The target is an HxlR family transcriptional regulator from Negativicutes.

Target sequence: MIHFDGKTYDCPFDCFLAVLKGKWRTDLLLALSAHPCHFRELQRTLPGISAKVLTENLRILERNHLMERREQDVPSGMVEYRLSPEGKQLVQVMEQINQWVERCLG

Starting minibinder: SERERRKRKMERKLRRIYKAVAKKNKERGGEIDLEEAFKEFKELMLVLKELIAILGSSDVFEIDKEFFDRVLAEVKAELAAEAA

All structures and effects on binding here are computational predictions, not measurements.

## Trial 1: helix 2

Suppose the binder changes L to F at position 44 and G to A at position 56. Would it bind more poorly?

No, it is predicted to bind about as well. F44 adds the target's W100 to its packing against Q96 and I97, but A56 only grazes the target and some packing elsewhere disappears. The starting design remains the template, the best design so far.

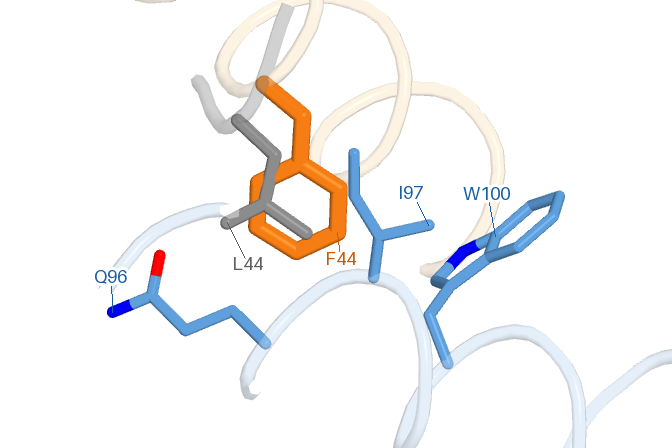
L to F at position 44 beside target Q96, I97 and W100, with the old side chain gray, the new orange and target residues blue. Here and below, any dashes link polar atoms that lie close in one sampled model; the discussion ignores those that don't recur across predictions.

## Trial 2: charged residues

Would K to R at position 24 with E to G at position 40 mature affinity?

No, predicted affinity erodes. In the template, K24 rests against target L105 and E40 forms a salt bridge with target R103; the variant cannot be placed reliably. Glycine removes that charge and may loosen helix 2.

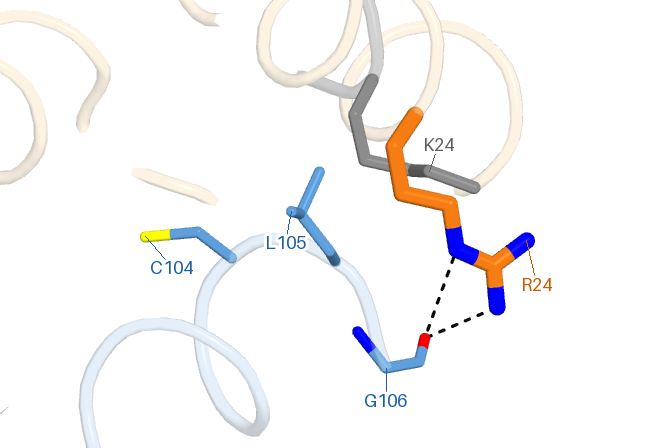
K to R at position 24 near target C104, L105 and G106.

## Trial 3: both helices

Is it true that K to R at position 24 with L to F at position 51 weakens binding?

No, modelled binding is comparable, and the template stays. R24 keeps target L105 and hydrogen-bonds to the G106 backbone, while F51 keeps target L90 but loses E86 and Q89. Since R24 is tolerated here, glycine is the likelier culprit in trial 2.

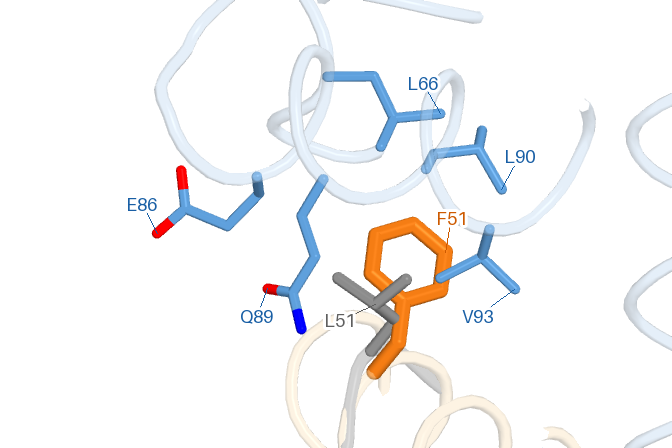
L to F at position 51 near target E86, Q89 and L90.

## Trial 4: nonpolar residues

Is V to I at position 21 with L to M at position 44 an improvement?

No, it is a large predicted step backward, with no dependable binding pose. V21 normally nestles against target W100, C104 and L105, and L44 against Q96 and I97. Both replacements are hydrophobic, suggesting that shape matters on this patch.

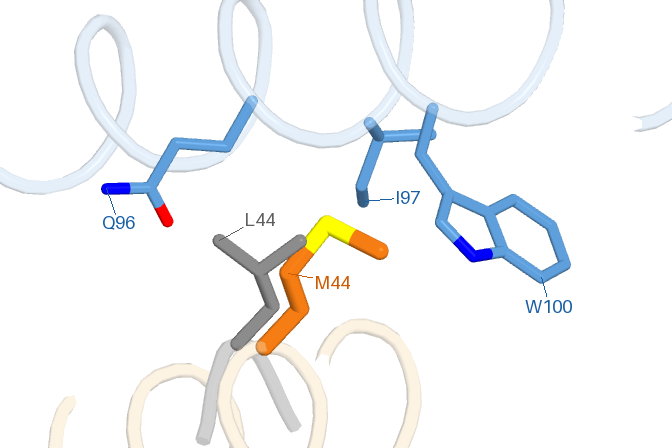
L to M at position 44 near target Q96, I97 and W100.

## Trial 5: helix 1

Suppose K to M at position 9 and M to N at position 10 are present. Would binding suffer?

No, it is expected to be about as good, leaving the template unchanged. Position 9 loses its salt bridge to target D10, and position 10 shifts from target F13 to C11. Neither original contact appears essential.

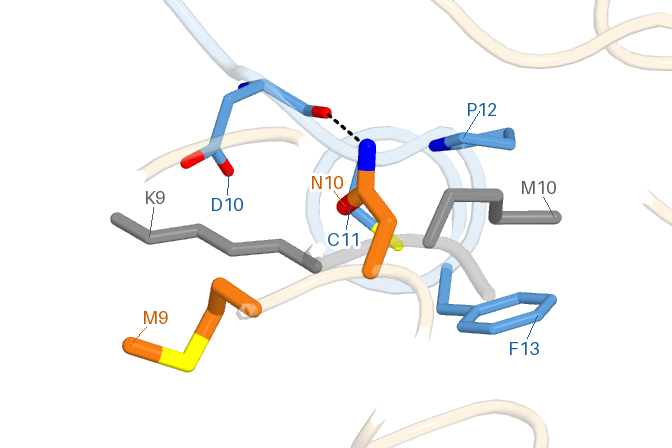
K to M at position 9 and M to N at position 10 near target D10, C11 and F13.

## Trial 6: the tip of helix 2

Would I to R at position 54 with G to A at position 56 count as affinity-maturing?

Yes, predicted affinity rises greatly, and this becomes the template. Where I54 merely brushes target E86, R54 hydrogen-bonds to Q89. A56 packs against target F4, whereas glycine only grazes H3, and binder S57 gains a backbone hydrogen bond with target H3. A56 brings no net gain in trial 1, hinting that arginine matters at this polar edge, though neither mutation is tested alone.

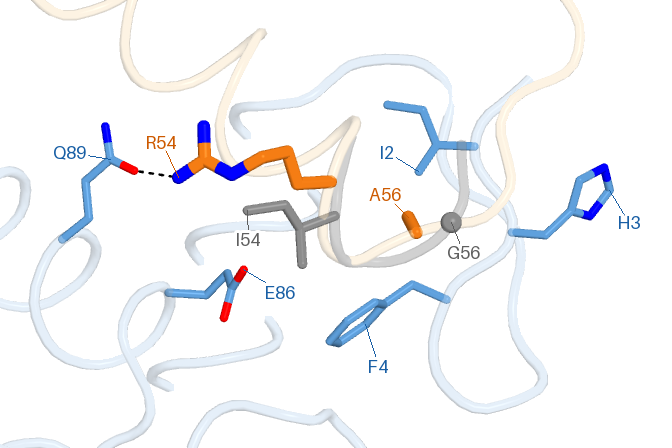
I to R at position 54 and G to A at position 56 near target H3, F4, E86 and Q89.

## Trial 7: helix tip and loop

Does R to H at position 54 with S to A at position 58 bind more poorly than the template?

Yes, computed binding is weaker. H54 trades the hydrogen bond with target Q89 for one with E86, and position 58 settles more firmly against target I2. These contacts apparently fail to replace what arginine offers.

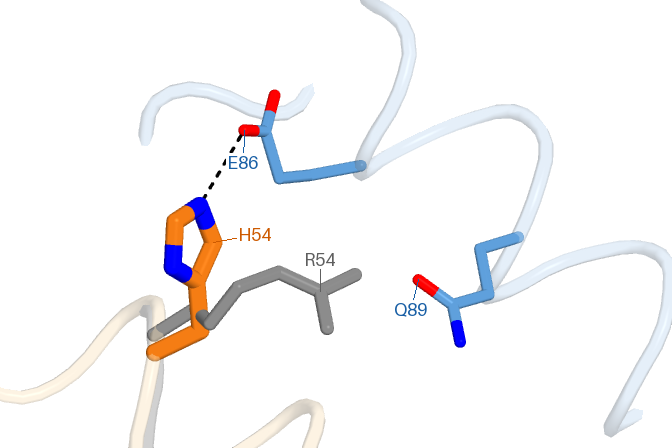
R to H at position 54 near target E86 and Q89.

## Trial 8: along helix 2

Does E to D at position 40 with L to G at position 44 improve on the template?

No, the prediction is far worse, and the pose is uncertain. The shorter aspartate may struggle to reach target R103, while glycine removes the side chain covering target Q96 and I97 and may destabilize the helix.

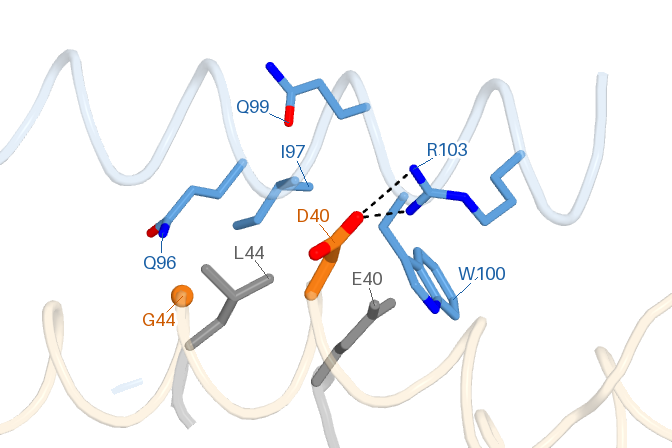
E to D at position 40 and L to G at position 44 near target Q96, I97 and R103.

## Trial 9: two isoleucines

Suppose the binder carries I to V at both positions 52 and 63. Would it be a poorer binder?

Yes, it is predicted to be poorer. V52 still meets target I2, P12 and C15, while position 63 loses its faint touch on P12. The contacts explain little, though valine may fill the space less snugly.

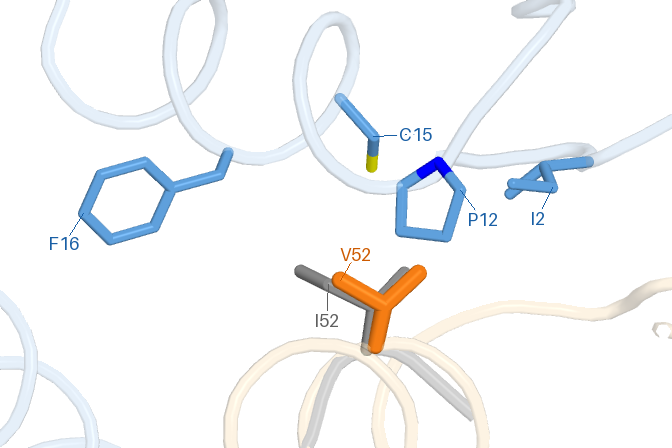
I to V at position 52 near target I2, P12, C15 and F16.

## Trial 10: two basic residues

Would K to I at position 13 with R to T at position 54 mature affinity?

No, computed affinity erodes sharply. The salt bridge to target D14 and the hydrogen bond to target Q89 both vanish. These polar partners plausibly need longer side chains.

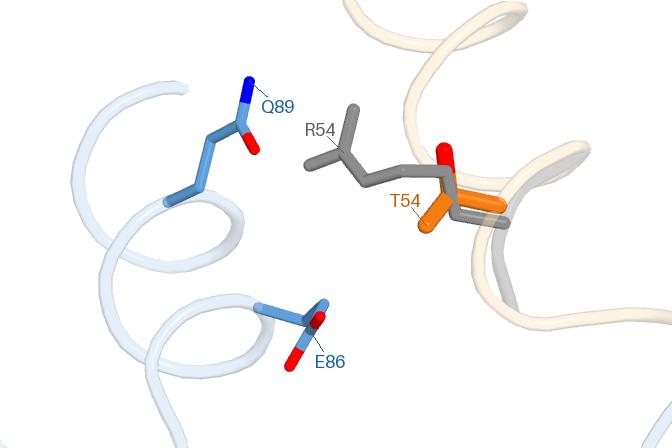
R to T at position 54 near target E86 and Q89.

## Trial 11: a base and an acid

Is it true that R to V at position 54 with D to N at position 59 weakens binding?

Yes, modelled binding declines. Hydrogen bonds to target Q89 and the M1 backbone disappear, and binder A56 leaves target F4, suggesting that the helix tip and loop loosen together.

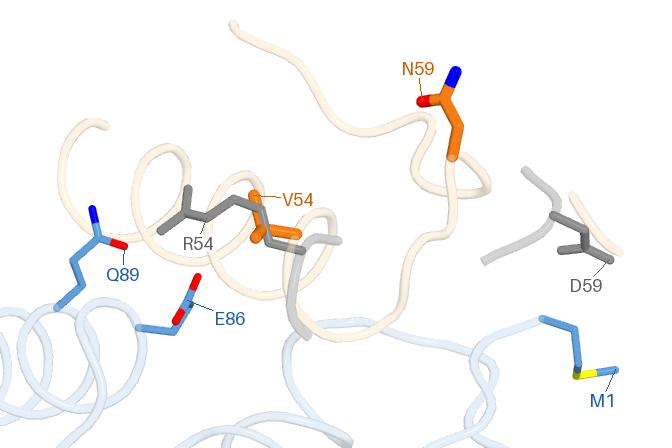
R to V at position 54 and D to N at position 59 near target M1, E86 and Q89.

## Trial 12: connecting loop and helix 2

Is I to R at position 32 with M to V at position 45 an improvement?

No, it is a major predicted setback. R32 retains target C104 but brings positive charge close to R103, probably causing repulsion. The shorter V45 keeps target F13 but no longer reaches I97.

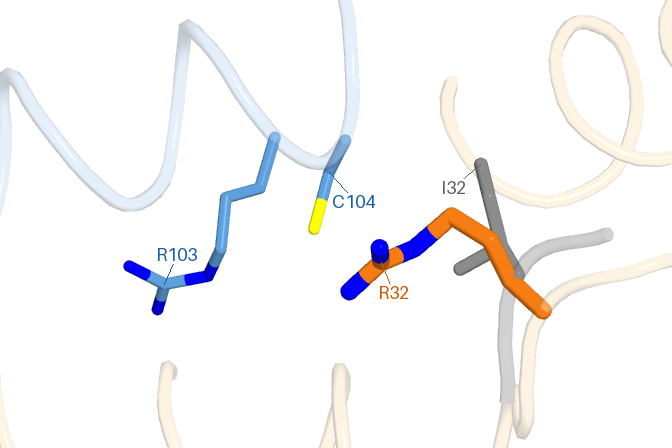
I to R at position 32 near target R103 and C104.

## Trial 13: aromatic rings

Suppose F to N at position 41 accompanies L to F at position 55. Would binding suffer?

Yes, predicted binding is much poorer, with no trustworthy pose. In the template, F41 lies against target W100, and L55 among target F4, H65, L66 and E86. Lost aromatic packing at 41 or crowding at 55 could be responsible.

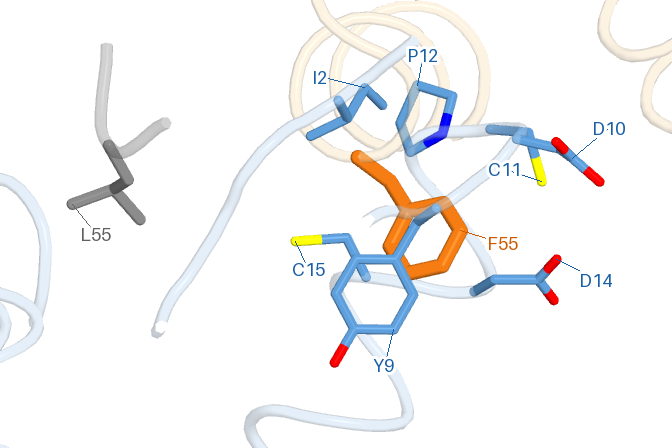
L to F at position 55, laid onto the template's pose, with target I2, C11, P12 and C15.

## Trial 14: both helices

Would K to Y at position 9 with L to I at position 48 count as affinity-maturing?

Yes, modelled affinity rises, and both mutations join the template. Y9 gives up the salt bridge to target D10 but packs against D10 and D14, hydrogen-bonding to the latter. I48 keeps target P12, F13, F16 and V93, while binder V47 and I52 gain contacts. Either mutation could supply the benefit.

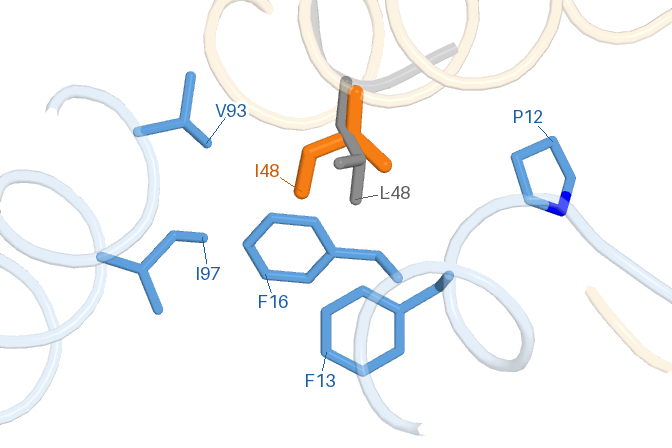
L to I at position 48 near target P12, F13, F16 and V93.

## Trial 15: two leucines

Does L to M at position 44 with L to F at position 51 bind more poorly than the template?

Yes, binding is expected to weaken. M44 keeps the same partners and F51 adds target F16, but binder V47 loses target V93 and binder I48 loses target P12. The new shapes may disturb neighboring packing.

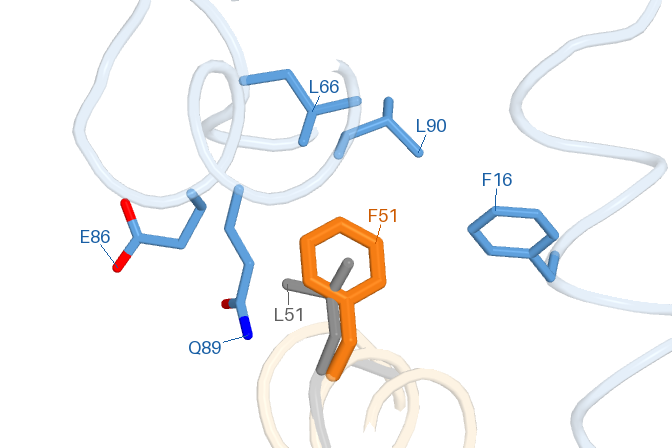
L to F at position 51 near target F16, E86, Q89 and L90.

## Trial 16: the loop after helix 2

Is F to Y at position 61 with I to L at position 63 an improvement?

Yes, it is a predicted improvement and becomes the template. Y61 lets go of target I2 and P12, while L63 keeps P12. Elsewhere, contacts come and go, with binder I48 reaching target I97. The local contacts do not explain the gain.

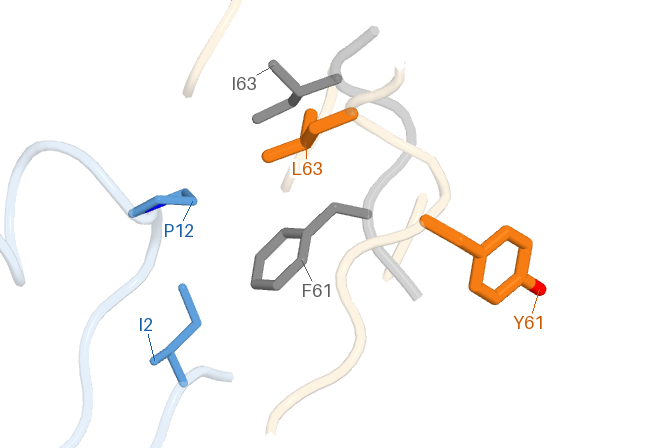
F to Y at position 61 and I to L at position 63 near target I2 and P12.

## Trial 17: helix 1

Suppose A to L at position 20 and V to R at position 21 are present. Would this be a poorer binder?

Yes, predicted binding is far poorer, and no reliable pose emerges. A20 only skims target L105, but V21 sits against W100, C104 and L105, a nonpolar patch probably unsuited to a long, charged arginine.

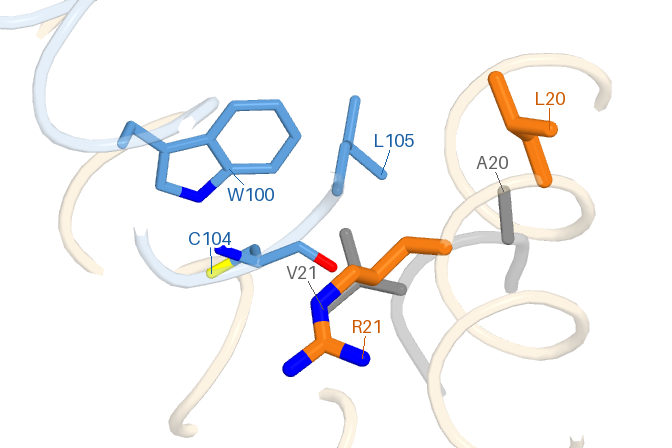
A to L at position 20 and V to R at position 21 near target W100, C104 and L105.

## What does this target want?

The best design carries the mutations of trials 6, 14 and 16 and is predicted to bind far better than the start.

Final sequence: SERERRKRYMERKLRRIYKAVAKKNKERGGEIDLEEAFKEFKELMLVIKELIARLASSDVYELDKEFFDRVLAEVKAELAAEAA

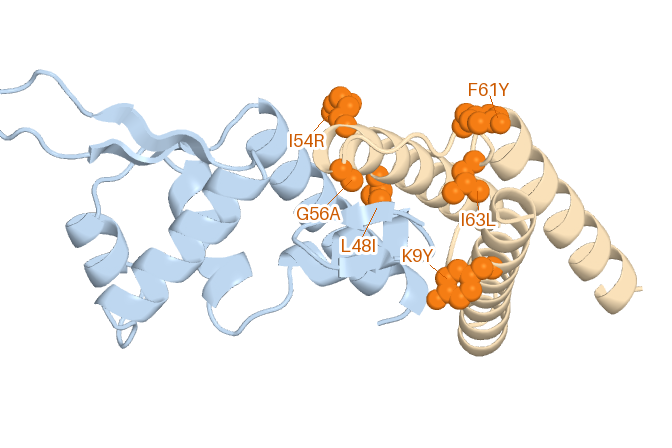
The final complex, with the target pale blue, the binder pale orange and changed side chains as orange spheres.

The predictions favor a closely fitted hydrophobic face. Binder I17, V21 and F41 surround target W100; binder L44, I48, L51 and I52 cover target P12, F13, F16, L90, V93 and I97; and binder L55 and A56 meet target F4.

At the rim, they favor long polar side chains: binder R54 for target Q89, binder Y9 and K13 for target D14, and binder E40 for target R103. The binder's loop fares better with Y61 and L63.

They argue against larger residues at binder position 21, positive charge at 32, glycine at 40 or 44, methionine at 44, and shorter replacements for R54. Because the mutations come in pairs, each single-position preference remains an inference.